Mutations in a nanobody designed against ribosomal protein eL18

The nanobody covered a helical surface of large ribosomal subunit protein eL18, where a hydrophobic patch of methionine, leucine, phenylalanine and proline lay among arginines and glutamates. Every structure described here was modelled, and each effect on binding came from a calculation rather than a measurement.

Target sequence: MPPNPTGPTNVELRMLIRFLRRAANEYKAAIWDYVADLLEKPTRRRVEVNVGKINRLVNDGDVVVVPGKVLGYGVLSKRVTIAAWSFSRGALDAIKKAGAEAITIPELVRRNNKGSNVKIII

Starting nanobody: EVQLVESGGGLVQPGGSLRLSCAASGFSLNDYSMYWVRQAPGKGLEWVSEIIAIFDFWKYADSVEGRFTISRDNAKNTLYLQMNSLRPEDTAVYYCAKADVDKFPDVNYIDSRGQGTLVTVSS

Here is the predicted structure of the unmutated complex.
Amino acid sequence: MPPNPTGPTNVELRMLIRFLRRAANEYKAAIWDYVADLLEKPTRRRVEVNVGKINRLVNDGDVVVVPGKVLGYGVLSKRVTIAAWSFSRGALDAIKKAGAEAITIPELVRRNNKGSNVKIII
Amino acid sequence: EVQLVESGGGLVQPGGSLRLSCAASGFSLNDYSMYWVRQAPGKGLEWVSEIIAIFDFWKYADSVEGRFTISRDNAKNTLYLQMNSLRPEDTAVYYCAKADVDKFPDVNYIDSRGQGTLVTVSS
């Protein structure tokens, strides 16, 4: 189990986790602490979700957060806003094809400070 | 050594525009929360705007929302504040400032700031 992150990607993830803890406190929104907890997991335990799973769990117009990586397997047909730590190229292509939106987690926090009506998909 | 150098201030009439610049050295803008704060004559520091460049995250104080735009040029390691529709109450010394990303947008948590640039909005 390789425990120690190094390099710019690990720095960016650590900055994101600290930002989410600030947001949870600032906006009194426990969802951001929960998302931060899931992102703190070692790489091998981090959330990975395929677009097909997202499609089965959402309706058009929904907003979701994936506290990890979105992958491209399956079909996305719903016009959903998806916030995640990262997206595979296949995921980005599927999201674009569906007329859906891929955004960052900080952008989601800016749009919706309290995380009201945000679905968390694991 | 961390340095922040503000420029672009001056005298402008109400309704006018100015663009402030903040040249940063000794650190990367991507690693910190960056701020514009201001101090009107005889008053304390007031938070104006925040950007977290690595996330393309920004926010504004209610008093400037819709009139001011914070931005950056990562290649030049430079922060900007575009100020439109200026009012006499915007008269202040404007400071560029740096803080850790886990702090609130609050003047009390600034690690470093520059010397400031004076903006005067007057007829």
């Amino acid at each position: 189990m390789p425990p120690n992150p190094t390099g710019p990607t690990n720095v960016e993830l650590r900055m994101l986790i600290r930002f989410l803890r600030r947001a949870a406190n600032e906006y009194k929104a426990a969802i951001w602490d929960y998302v931060a907890d899931l992102l703190e997991k070692p790489t091998r335990r981090r959330v990975e979700v395929n677009v097909g799973k997202i499609n089965r769990l959402v309706n058009d117009g929904d907003v979701v957060v994936v506290p990890g990586k979105v992958l491209g397997y399956g079909v996305l047909s719903k016009r959903v806003t998806i916030a995640a730590w990262s997206f595979s190229r296949g995921a980005l292509d599927a999201i674009k094809k569906a007329g859906a939106e891929a955004i960052t987690i900080p952008e989601l926090v800016r749009r919706n400070n309290k995380g009201s009506n945000v679905k968390i998909i694991i | 050594e961390v340095q922040l150098v503000e420029s672009g201030g001056g005298l402008v009439q109400p309704g006018g525009s100015l663009r402030l610049s903040c040249a940063a050295s000794g650190f990367s803008l991507n690693d910190y929360s960056m701020y514009w704060v201001r101090q009107a004559p005889g008053k304390g520091l007031e938070w104006v705007s925040e950007i977290i460049a690595i996330f393309d995250f920004w926010k504004y104080a209610d008093s400037v929302e819709g009139r001011f735009t914070i931005s950056r040029d990562n290649a030049k390691n430079t922060l900007y504040l575009q100020m439109n529709s200026l009012r006499p109450e915007d008269t202040a010394v404007y400071y560029c400032a740096k803080a850790d990303v886990d702090k609130f947008p609050d003047v009390n948590y600034i690690d470093s700031r520059g010397q400031g640039t004076l903006v005067t909005v007057s007829s």

Residues are numbered sequentially along each chain, not by an antibody scheme. At the start, the binder's CDR2 laid I52, I54, F55 and F57 over the patch formed by the target's M15, L16, F19 and P106, while its E50 and K59 paired with the target's R22 and E26. CDR3 ran alongside the target's M15, R18, R22 and E26. Each round made one mutation in the parent, meaning the best binder so far, and was judged against it.

Round 1 made K103E in CDR3, and predicted binding was reduced. K103 had made a backbone hydrogen bond to the target's R22, whereas the glutamate only grazed that arginine. The binder's Y35 gained a hydrogen bond to R22, apparently too little to compensate. Placing an acid near an arginine did not guarantee a salt bridge.

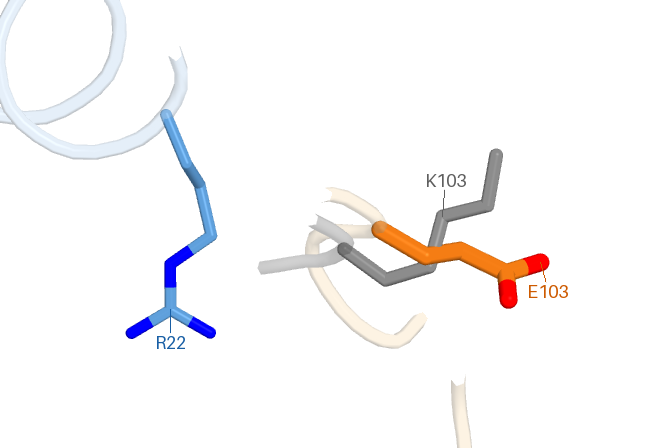
K103E beside the target's R22, with the old side chain gray, the new one orange and target residues blue. Each close-up shows one of several predicted models, with close polar atoms joined by dashes; the text counts only contacts that most of the models share.

With K59N in round 2, computed binding went down sharply. This CDR2 lysine had formed a salt bridge with the target's E26 and a hydrogen bond to Y27, despite lying near the like-charged R22. Asparagine is shorter and neutral, so it probably could not replace those links, but the variant could not be placed reliably on the target.

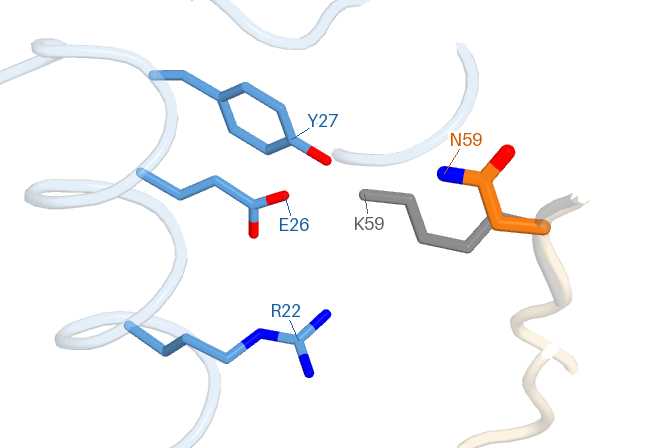
K59N laid onto the parent's pose, with the target's R22, E26 and Y27.

Round 3 introduced F55L in CDR2 and improved predicted binding. The phenylalanine had rested against the target's M15, L16, F19 and P106, and leucine kept all but P106 in this model. The contacts alone did not explain the gain, though a smaller, branched hydrophobic side chain may have fitted the patch more comfortably. This variant became the parent.

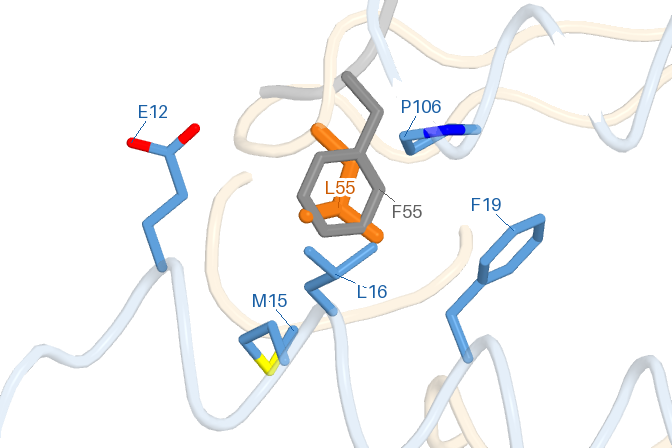
F55L among the target's E12, M15, L16, F19 and P106.

D102W, in round 4, reduced predicted binding. The CDR3 aspartate had lain against the target's R18 and formed a salt bridge with it. Tryptophan spread across M15, R18 and F19 but offered no charge, and the binder's I52 lost its contact with F19. The added hydrophobic surface seemed a poor exchange for an ion pair and a neighbour's packing.

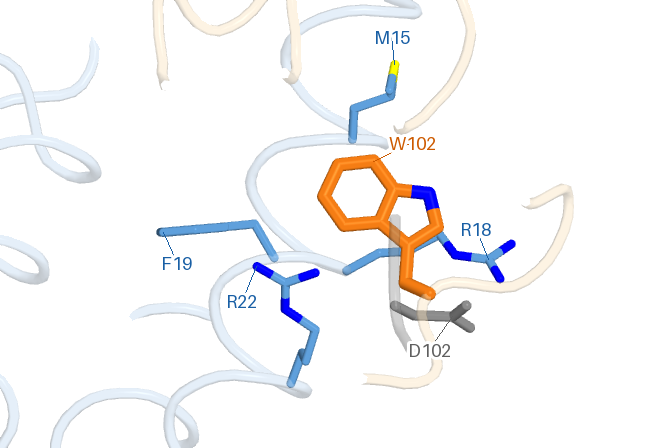
D102W with the target's M15, R18, F19 and R22.

In round 5, F104P made computed binding go up. The CDR3 phenylalanine had leaned on the target's E26, while the proline only brushed R22, so added contact was not the explanation. Proline restricts the backbone and may have steadied a useful loop shape, or the charged surface may have suited an aromatic ring poorly. F104P was carried forward with F55L.

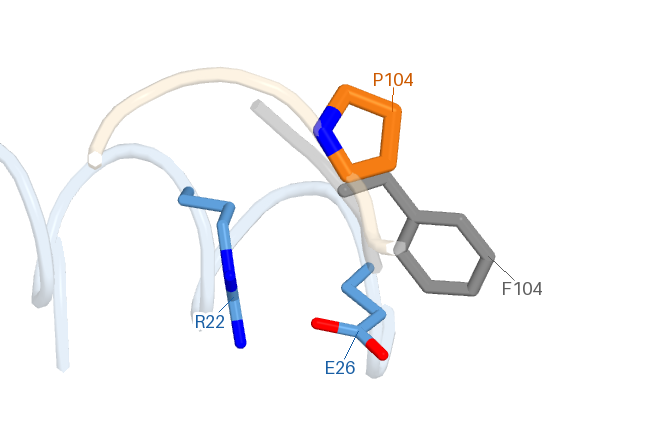
F104P near the target's R22 and E26.

Round 6 tested F57M in CDR2, and predicted binding was reduced. The ring had spanned the target's F19, P106 and R110, and methionine kept F19 and P106 but let go of R110. A flat aromatic face can lie against an arginine side chain, which the narrower, more flexible methionine probably did less well.

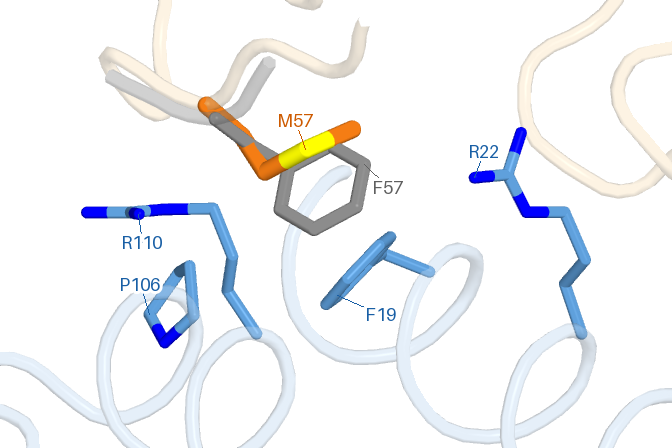
F57M with the target's F19, R22, P106 and R110.

Round 7 tested F57Y, and predicted binding was improved. Tyrosine preserved the ring's contacts with the target's F19, P106 and R110. Elsewhere, the binder's D100 gained a salt bridge with R18, and its V101 lost a contact that it had made with F19 in the parent. The benefit may have come from the new ion pair or from a hydroxyl suiting the patch's polar edge. F57Y joined the parent.

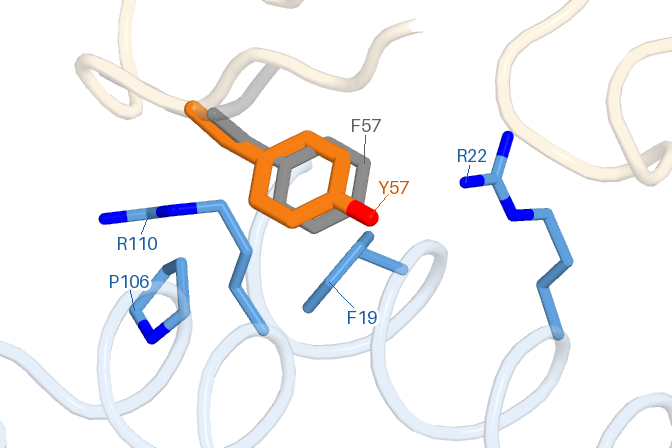
F57Y with the target's F19, R22, P106 and R110.

E50V followed in round 8, and computed binding went down steeply. The CDR2 glutamate had formed a salt bridge with the target's R22. Valine, short and uncharged, made no consistent contact with the target, and the nanobody adopted a different pose. This suggested that the ion pair helped to set the orientation of the whole binder.

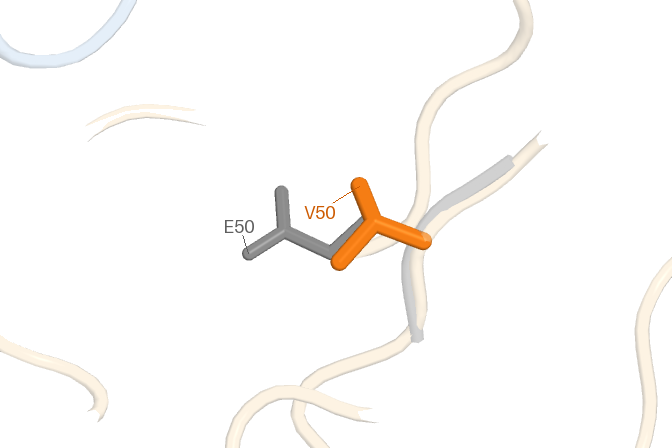
E50V with the parent laid onto the new pose and no target residue near enough to be drawn.

In round 9, I52L greatly reduced predicted binding. The CDR2 isoleucine had sat against the target's F19, and the leucine variant gave no trustworthy pose from which to read contacts. The two residues are equal in size and differ in where they branch, so the site may have depended on shape as well as hydrophobicity.

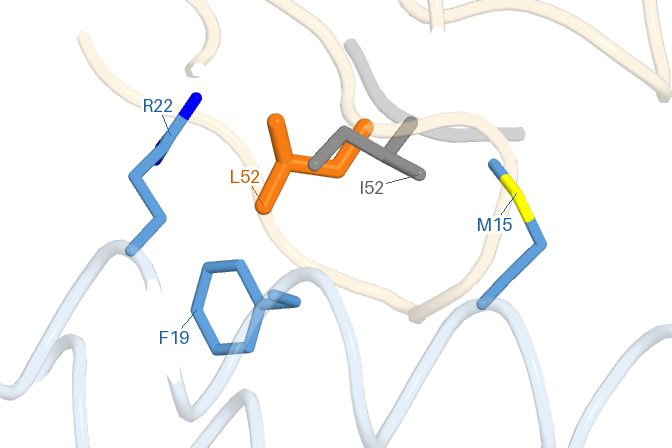
I52L laid onto the parent's pose, with the target's M15, F19 and R22.

V101I left predicted binding essentially unchanged in round 10. In the parent, this CDR3 valine touched the target's M15 and R18, and isoleucine did the same. There appeared to be room for an extra carbon but little to gain from it, and the parent kept valine.

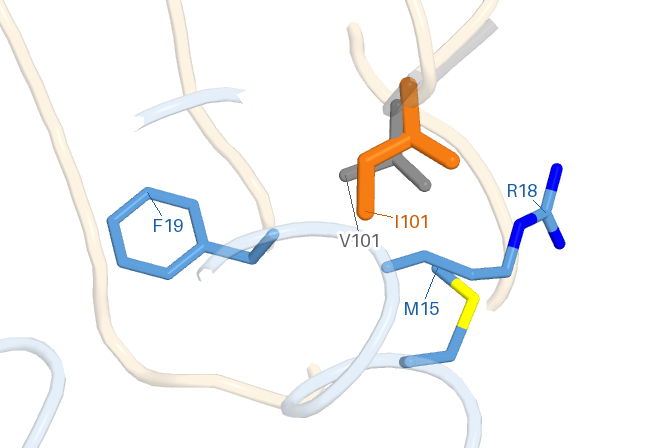
V101I beside the target's M15, R18 and F19.

After I54M in round 11, computed binding stayed about level. Methionine covered the target's V11, E12 and M15 just as the CDR2 isoleucine had, and the binder's V101 regained contact with F19 without evident benefit. The position seemed to accept either hydrophobic shape, and isoleucine was retained.

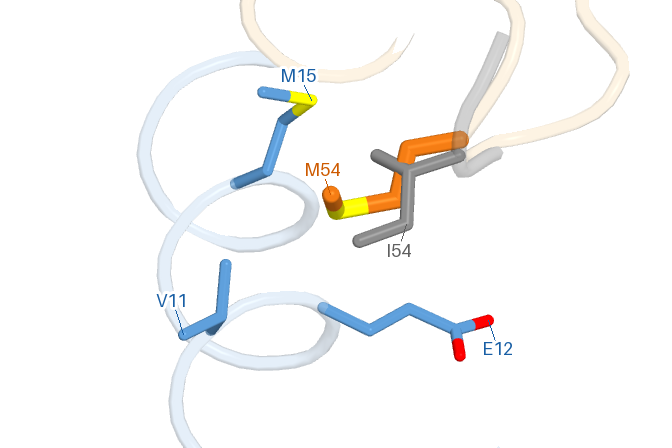
I54M against the target's V11, E12 and M15.

Round 12 made K59V, which reduced predicted binding. The salt bridge to the target's E26 and the hydrogen bond to Y27 both disappeared, and valine found no lasting contact in their place. Together with K59N, this pointed to a need for lysine's reach and charged tip, although it did not explain why asparagine had cost more.

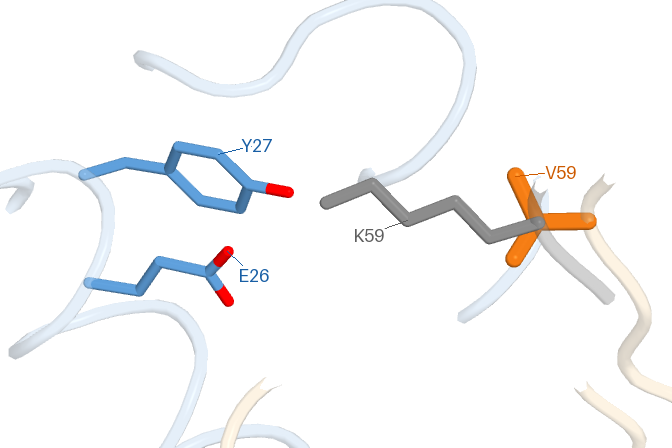
K59V with the target's E26 and Y27.

Computed binding went down with P104E in round 13. In the current parent, the proline rested against the target's E26. Glutamate kept that contact but brought one negative charge close to another. Repulsion was a likely cause, perhaps along with the loss of proline's restraint on the loop.

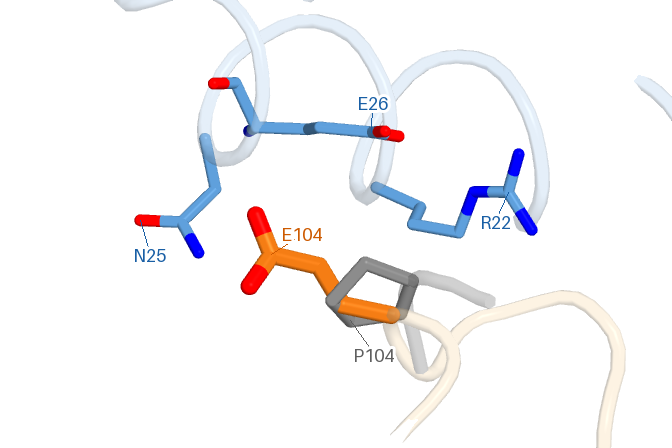
P104E near the target's R22, N25 and E26.

Round 14 introduced P105E, and predicted binding was greatly reduced. This CDR3 proline had only skimmed the target's R22 and E26. Glutamate formed a salt bridge with R22 but also sat close to the acidic E26, while the binder's V101 picked up contact with F19. Repulsion, a looser backbone or both may have outweighed these gains.

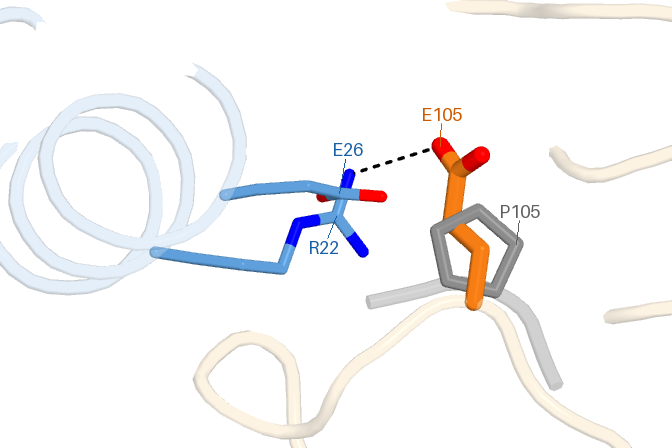
P105E with the target's R22 and E26.

With L55R in round 15, computed binding went far down. The parent's leucine nestled against the target's M15, L16, F19 and P106, whereas the arginine variant had no dependable placement. Burying a charge in that hydrophobic patch would be expected to be costly, because it would shed water without gaining a partner.

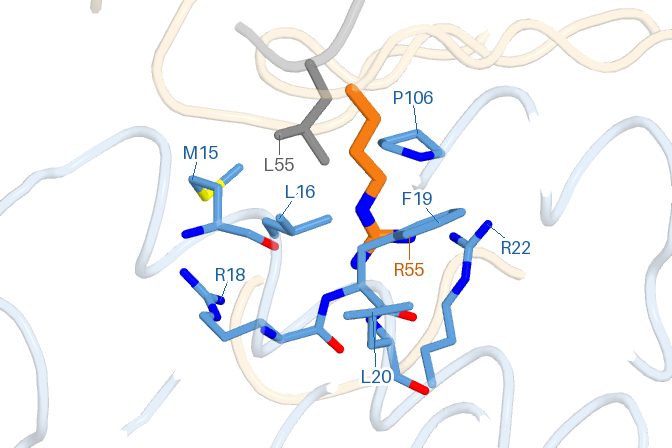
L55R laid onto the parent's pose, with the target's M15, L16, R18, F19, L20, R22 and P106.

L55Y, in round 16, strongly reduced predicted binding. The modelled complex was too uncertain to show what replaced leucine's contacts with the target's M15, L16, F19 and P106. Since phenylalanine had also ranked below leucine, ring bulk was plausibly unwelcome here, and a hydroxyl in nonpolar surroundings may have added to the cost.

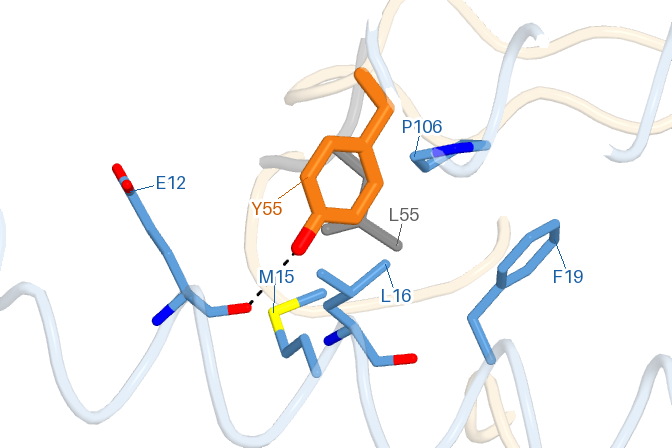
L55Y with the target's E12, M15, L16, F19 and P106.

The best design overall was F55L/F57Y/F104P. Its predicted binding was greatly improved over the start, and its interface was modelled with confidence.

Final nanobody: EVQLVESGGGLVQPGGSLRLSCAASGFSLNDYSMYWVRQAPGKGLEWVSEIIAILDYWKYADSVEGRFTISRDNAKNTLYLQMNSLRPEDTAVYYCAKADVDKPPDVNYIDSRGQGTLVTVSS

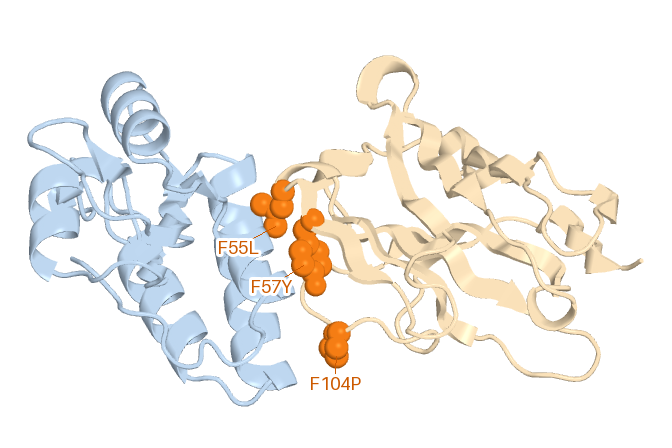
The final complex, with the target pale blue, the binder pale orange and the side chains of F55L/F57Y/F104P as orange spheres.

The predictions favored a binder that covered the target's hydrophobic patch with closely fitted CDR2 side chains. That meant isoleucine at 52 against F19, leucine at 55 against M15, L16, F19 and P106, and an aromatic ring at 57, best as tyrosine, reaching R110 alongside the binder's W58. Positions 54 and 101 each tolerated the similar hydrophobic residue tried there.

Around the patch, the predictions favored complementary charges: the binder's E50 with the target's R22, its K59 with E26 and the hydrogen-bonding Y27, and its D100 and D102 with R18. In CDR3 they also favored keeping K103, with its backbone hydrogen bond to R22, and prolines at 104 and 105. The changes to avoid were removing established salt bridges, putting glutamate at 103, 104 or 105, shifting the branch point at 52, and placing a ring or a positive charge at 55.